Scientist: The surface this nanobody covers is a helical stretch and nearby loops on putative Golgi-associated plant pathogenesis-related protein 1 from Aspidochirotida.

The target is: MKRPSITTEGHEFQDKCLEAHNKLRGEHHAKKLQWNTELAESAKDWAKRVADKGYIQHSDSTRFGENIMMTEEDEDFSGEEAVQKWAREEALYDYTNPKWQKGTSHFTQIIWQSTTEVGIAKVHLESSNKYVIVVHYKPSGNSNKPGDYGKNVHSSSEINGNDTGTGFSNLDG

The starting binder, numbered sequentially along its chain, is: DVQLQESGGGLVQAGGSLRLSCAASGSILSFEAVGWWRQAPGKEREFVARIYSDGSIVLADSVKGRFTISIDSAENTLALQMNRLKPEDTAVYYCFALSDFIYWGQGTQVTVSS

Modelled complex:
């Protein structure tokens, strides 16, 4: 009876991924994202399309932001692990030159200050044992208009307070 | 786990040069990007330089024209050549390597005296 070429993962992934987004946003002085069911449905629909195609392609929507991951064969990520993988891109982001920077777009969208809503989906492509994760954000981040990165992408030690500590206390891991 | 080990730090007069090296336990060419950050006492950490697996290079504006980042594939090391050093370059310098995880070295002190 079952037709199991592509299946949708349950709410545990969504909950952990949202929680991890909001933890990272808190560290970077951004407000928590609110869940948006329409974004989650759009993310799910696109994740199924990407899984069916077998390669990453961004949706043609211009009205919300989009992070996509497709795993390698036999590779899986929890919601927290997906966010951690995207967050490591911070090492490539020079805060003194706020603009688009190669290899940083997933990280900057996660912490984009003016983004307020999120919807998350993960689907399983059973034939190759791969997963597709899609996250949709509203309003869209990663605008490279002058000033937009400086307003929306903040370091964990920056802004609204003096932070005389710490830089790399979490080296390892 | 990947281990990173920095060397080459020390005390130098302003205007002088230092060359930092970062040895990796795994193949340095296997990473998506490798590079350097620094942190001076009481200051926020600061990006210095990175090199991507496709060979493209980014330097912080504060070090352009003075610092050069390179990979020695034969020695499996990342290098940072630092010329015309200034007192504001004084910091602990950390190398990093980015793959599915991010790895950091333990840091090496660079002190530039006036």
């Amino acid at each position: 009876m079952k037709r199991p070429s592509i299946t949708t993962e349950g709410h545990e992934f969504q909950d952990k991924c949202l929680e991890a987004h909001n933890k990272l946003r808190g560290e970077h002085h951004a407000k928590k994202l609110q869940w948006n069911t329409e974004l989650a449905e759009s993310a799910k629909d696109w994740a199924k399309r990407v899984a069916d195609k077998g390669y990453i392609q961004h949706s043609d929507s211009t009205r919300f932001g989009e992070n996509i991951m497709m795993t390698e064969e036999d590779e899986d990520f929890s919601g927290e692990e997906a966010v951690q993988k995207w967050a490591r891109e911070e090492a490539l982001y020079d805060y003194t030159n706020p603009k688009w920077q190669k290899g940083t777009s997933h990280f900057t969208q996660i912490i984009w200050q003016s983004t307020t809503e999120v919807g998350i989906a993960k689907v399983h492509l059973e034939s190759s044992n791969k997963y597709v994760i899609v996250v949709h954000y509203k309003p869209s981040g990663n605008s490279n208009k002058p000033g937009d990165y400086g307003k929306n992408v903040h370091s964990s030690s920056e802004i609204n307070g003096n932070d005389t500590g710490t830089g790399f206390s979490n080296l390892d891991g | 786990d990947v281990q990173l080990q920095e060397s080459g730090g020390g005390l130098v007069q302003a205007g002088g040069s230092l060359r930092l090296s970062c040895a990796a336990s795994g193949s340095i060419l296997s990473f998506e990007a490798v590079g350097w950050w620094r942190q001076a006492p009481g200051k926020e950490r600061e990006f210095v330089a990175r090199i991507y697996s496709d060979g493209s290079i980014v330097l912080a504006d504060s070090v352009k024209g003075r610092f050069t980042i390179s990979i020695d594939s034969a020695e499996n090391t990342l290098a940072l050549q630092m010329n015309r050093l200034k007192p504001e370059d004084t910091a602990v310098y950390y190398c990093f390597a980015l793959s599915d995880f991010i790895y950091w070295g333990q840091g090496t002190q660079v002190t530039v005296s006036s």

How do they meet?

Colleague: The binder's CDR3 and framework lie against the target's Arg88, Ala91, Leu92 and Phe168, while CDR2 reaches its Lys102. All structures and binding effects here are computed, and only experiments could confirm them. Each variant is built on and compared with the incumbent, the best design so far.

Scientist: In CDR2, Ser56 hydrogen-bonds to the target's Lys102. What does S56R do?

Colleague: Predicted affinity falls sharply, and no reliable binding arrangement emerges. Placing a positive arginine near a positive lysine probably causes repulsion.

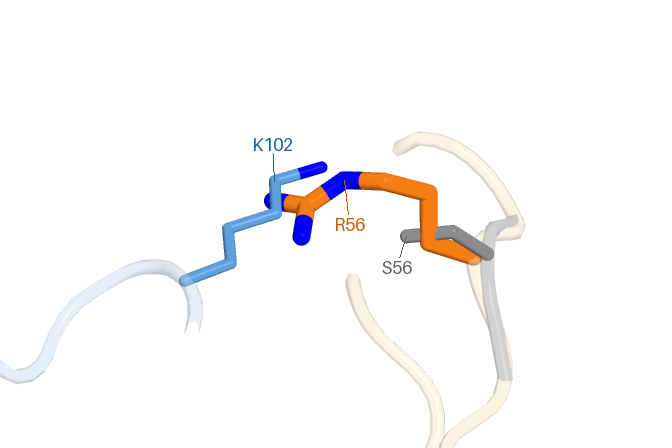
S56R is overlaid on the incumbent's pose, with the old side chain gray, the new one orange and the target's Lys102 blue. In every panel, a dashed line is a polar contact in that particular model; some don't hold up in repeat predictions, and the text doesn't count them.

Scientist: Ser99 in CDR3 has no consistent target contact. What about S99H?

Colleague: It comes out far behind in the prediction, with its placement uncertain. The contacts don't explain this, though the loop may need a small residue here.

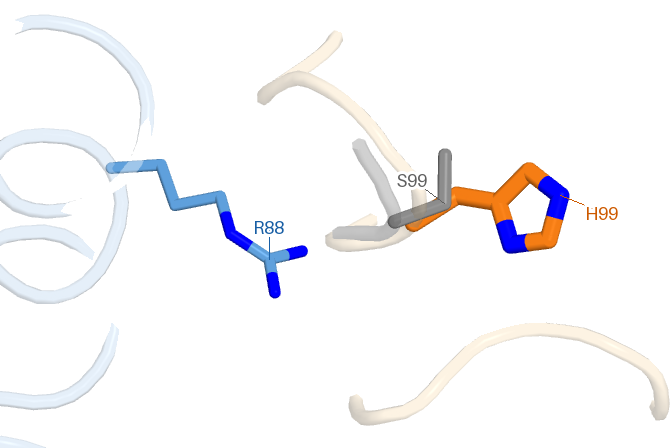
S99H is shown with the target's Arg88.

Scientist: E32V changes a CDR1 glutamate that just grazes the target's Leu92. How does it fare?

Colleague: It brings a large predicted loss and no dependable complex. The negative charge may help near the target's positive Lys85 and Arg88, and valine cannot supply it.

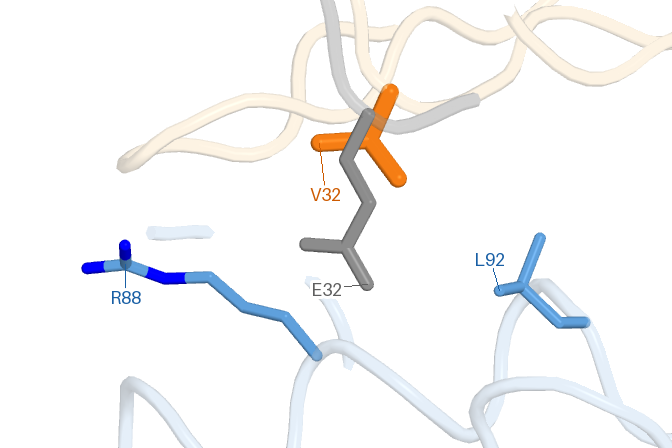
E32V is shown with the target's Arg88 and Leu92.

Scientist: Its neighbour Ala33 also brushes the target's Leu92. And A33L?

Colleague: Predicted affinity decreases steeply, and the binder has no convincing position. There may be room for little more than alanine's methyl group.

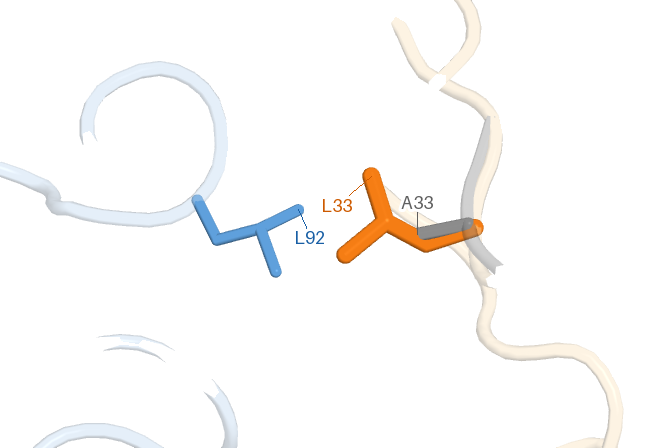
A33L is overlaid on the incumbent's pose beside the target's Leu92.

Scientist: Tyr52 in CDR2 rests against the target's Lys102 and hydrogen-bonds to its backbone. What happens with Y52L?

Colleague: Predicted affinity rises, making this the incumbent. Leu52 touches both Leu92 and Lys102 on the target, and the binder's Trp104 gains contact with target Ala91. The backbone bond goes, as do hydrogen bonds from the binder's Arg50 and Ser56, so a better nonpolar fit seems to outweigh those losses.

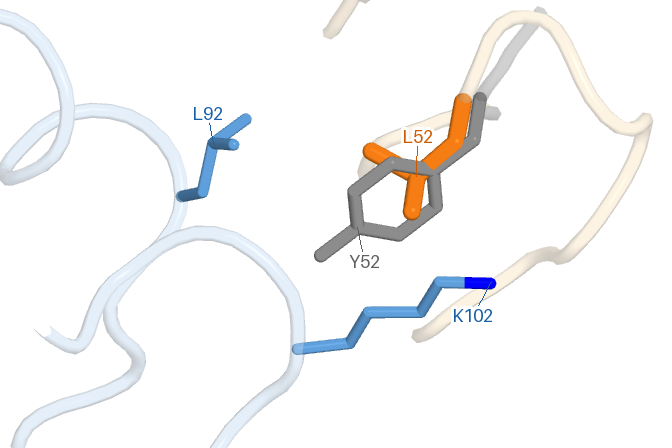
Y52L is shown with the target's Leu92 and Lys102.

Scientist: Asp100 in CDR3 forms a salt bridge with the target's Lys85 and sits near its Glu75. What does D100N give?

Colleague: A predicted gain, so it is kept alongside Y52L. Asn100 hydrogen-bonds to both residues, and through its backbone to target Arg88, although the binder's Glu44 leaves target Ser157. The neutral amide probably relieves repulsion from Glu75.

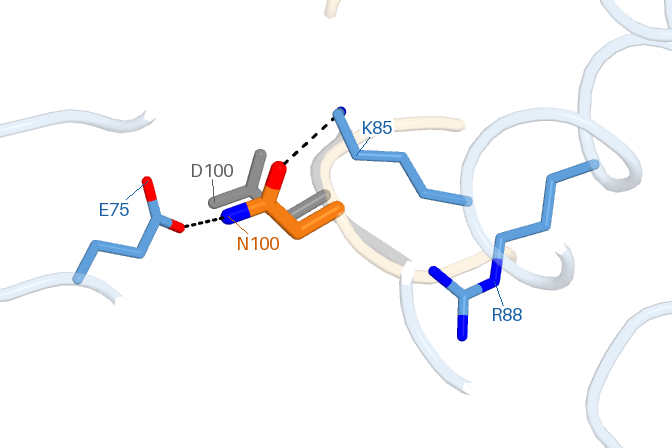
D100N is shown with the target's Glu75, Lys85 and Arg88.

Scientist: Leu98 in CDR3 nestles against the target's Arg88 and Leu92. How about L98F?

Colleague: That variant comes out far behind in the prediction and cannot be placed reliably. A rigid aromatic ring may fit this part of the helix less well than branched leucine.

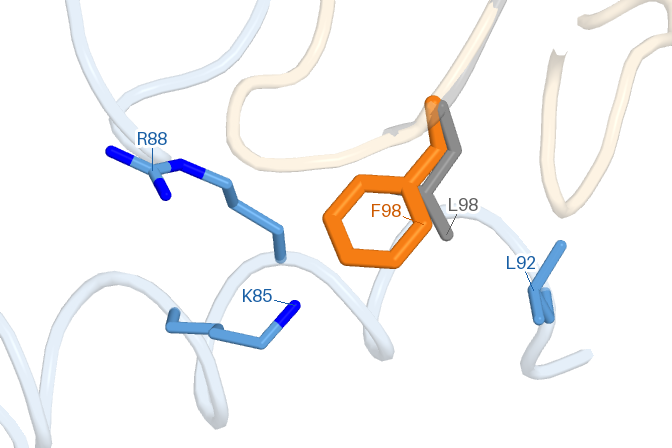
L98F is overlaid on the incumbent's pose with the target's Lys85, Arg88 and Leu92.

Scientist: Phe96, also in CDR3, covers the target's Ala91 and Leu92. What follows from F96V?

Colleague: Predicted affinity falls a long way, with no trustworthy arrangement to inspect. Valine is probably too short to cover that nonpolar patch.

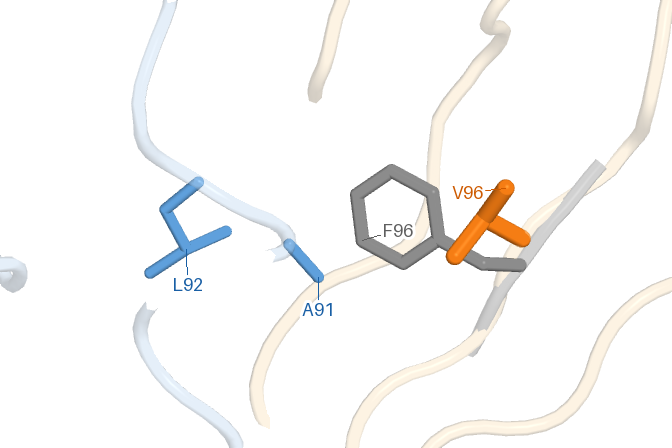
F96V is shown with the target's Ala91 and Leu92.

Scientist: In the present incumbent, Ala33 sits snugly against the target's Leu92. What does A33L do in this setting?

Colleague: Again there is a large predicted loss and no settled placement. The mutations adopted since then apparently open no extra space.

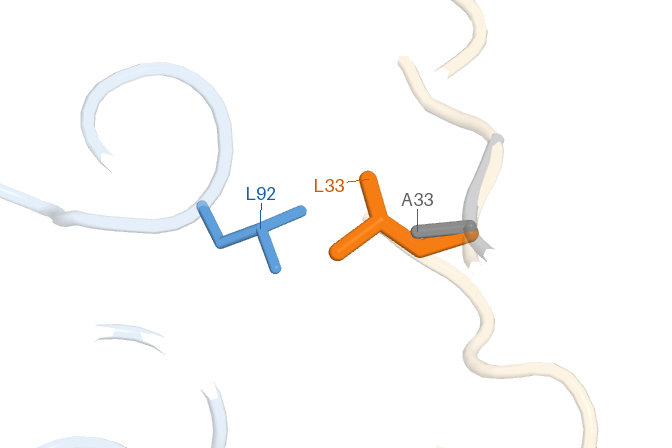
A33L is overlaid on this incumbent's pose beside the target's Leu92.

Scientist: Back at the binder's Leu98, against target Arg88 and Leu92, what about L98Y?

Colleague: Predicted affinity decreases greatly. Tyrosine keeps both contacts and adds target Glu89. Elsewhere, despite some new contacts, the binder's Arg50 loses target Leu92, its Asn100 loses the bond to target Glu75, and its Asp61 nears the like-charged target Asp94. As with phenylalanine, a ring here seems to disturb the surrounding fit.

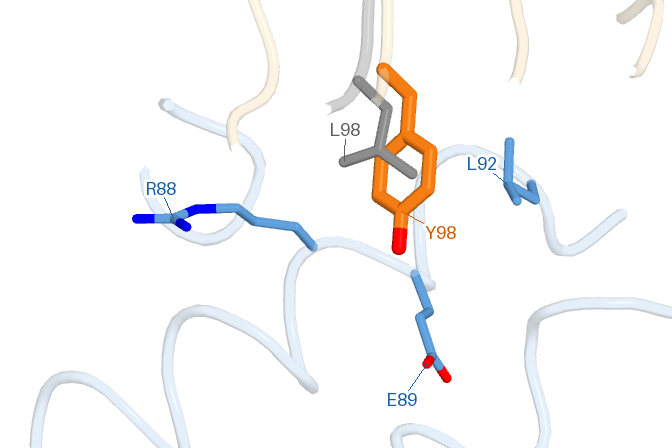
L98Y is shown with the target's Arg88, Glu89 and Leu92.

Scientist: The binder's Ser56 now lacks any lasting target contact. What does S56D do?

Colleague: Predicted affinity increases greatly, and the mutation joins Y52L and D100N in the incumbent. Asp56 only skims the target's Lys102, so direct contact explains little. Longer-range attraction to that lysine is plausible, and would fit the opposite result with arginine.

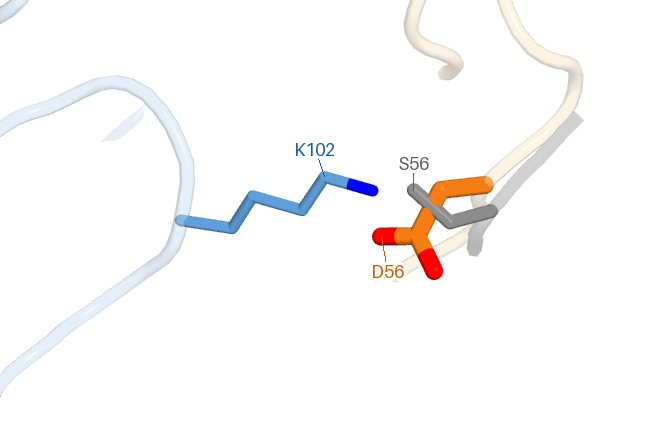
S56D is shown with the target's Lys102.

Scientist: The binder's Leu52 lies against target Leu92 and Lys102. How does L52F compare?

Colleague: It comes out far behind in the prediction. Phenylalanine keeps both contacts, but the binder's Ala33 and Phe47 lose theirs with Leu92. Since leucine also beat tyrosine, a ring here may hinder close packing around Leu92.

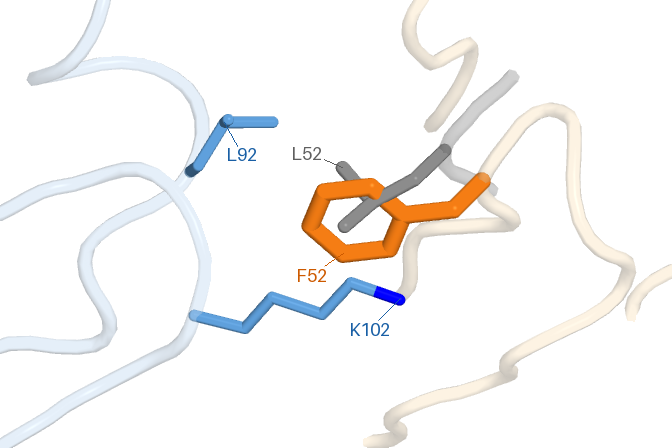
L52F is shown with the target's Leu92 and Lys102.

Scientist: What about A33R, at the CDR1 alanine touching the target's Leu92?

Colleague: The predicted loss is large, and the binding geometry is unresolved. Arginine and leucine differ in charge but are both bigger than alanine, which points to crowding.

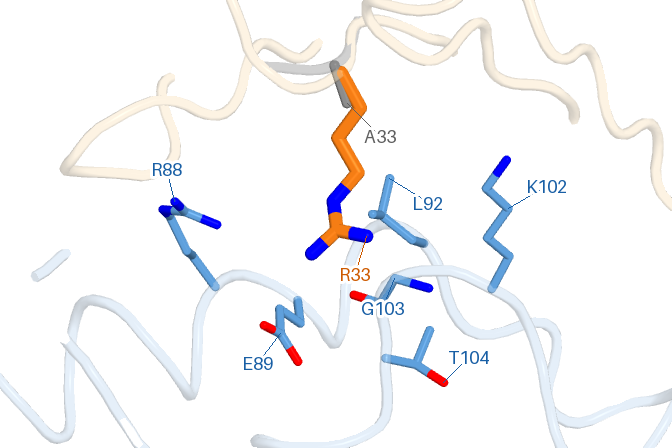
A33R is overlaid on the incumbent's pose with target residues including Arg88, Leu92 and Lys102.

Scientist: Arg50 in CDR2 leans on the target's Leu92. What happens with R50K?

Colleague: Predicted affinity falls steeply, leaving no credible complex. Lysine preserves the charge, so arginine's reach or its flat guanidinium group may be what matters.

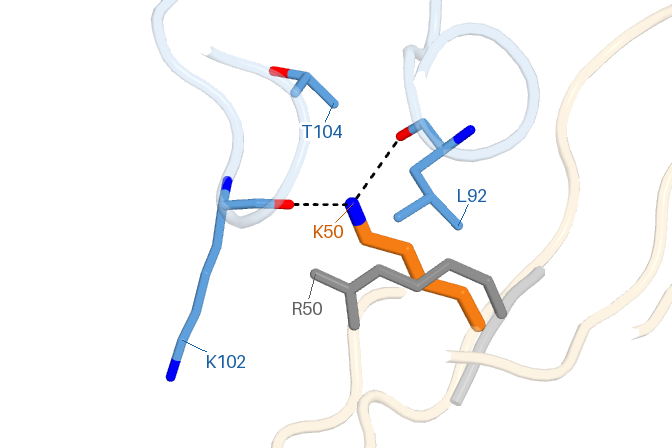
R50K is shown with the target's Leu92, Lys102 and Thr104.

Scientist: The binder's Asn100 now hydrogen-bonds to target Glu75 and Lys85 and touches Phe77. And N100L?

Colleague: Predicted affinity is essentially unchanged, so the incumbent stays. Leucine makes only glancing contact with target Glu75, Lys85 and Arg88, and the binder's Glu44 loses a hydrogen bond to target Ser155. This suggests that D100N helped more by removing a charge than by adding hydrogen bonds.

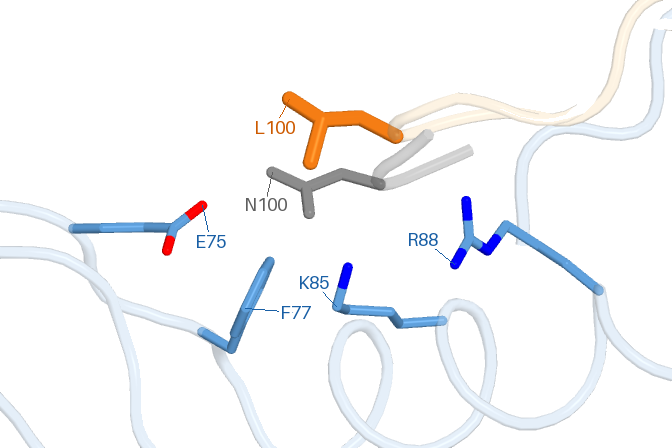
N100L is shown with the target's Glu75, Phe77, Lys85 and Arg88.

Scientist: Ile102 in CDR3 rests on the target's Arg88. What does I102F give?

Colleague: A large predicted loss. Phenylalanine reaches target Ala91, Phe168 and Leu171 as well as Arg88, but the binder shifts position. Making room for the ring probably costs more than the added contacts return.

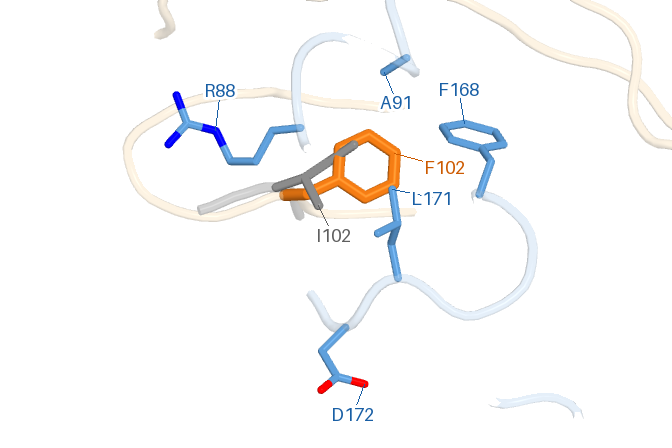
I102F is shown with target residues including Arg88, Ala91, Phe168 and Leu171.

Scientist: Which design is best overall?

Colleague: Y52L/S56D/D100N, which comes out far ahead of the start in the prediction and has a confidently modelled interface.

Its sequence is: DVQLQESGGGLVQAGGSLRLSCAASGSILSFEAVGWWRQAPGKEREFVARILSDGDIVLADSVKGRFTISIDSAENTLALQMNRLKPEDTAVYYCFALSNFIYWGQGTQVTVSS

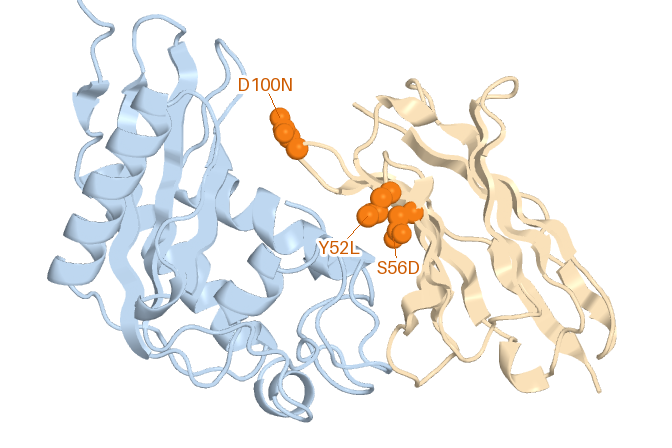
The final complex has the target in pale blue and the binder in pale orange, with the Y52L/S56D/D100N side chains as orange spheres.

Scientist: So what does this target want from a binder?

Colleague: The predictions favor a close fit around the target's Arg88, Ala91 and Leu92. On the binder, that means a tiny Ala33, an aromatic Phe96, arginine at 50, and branched aliphatic side chains at 52, 98 and 102. Framework residues Trp37, Arg45, Tyr94 and Trp104 cover the target's Phe168, though no variant tests them.

They also favor matching the local charge: binder Asp54 and Asp56 near target Lys102, binder Glu32 forming salt bridges with target Lys85 and Arg88, and a neutral residue at 100, where the target presents both charges. In the binder, they argue against bulk at 33 or 99, aromatic rings at 52, 98 or 102, a positive charge at 56, and shrinking Phe96.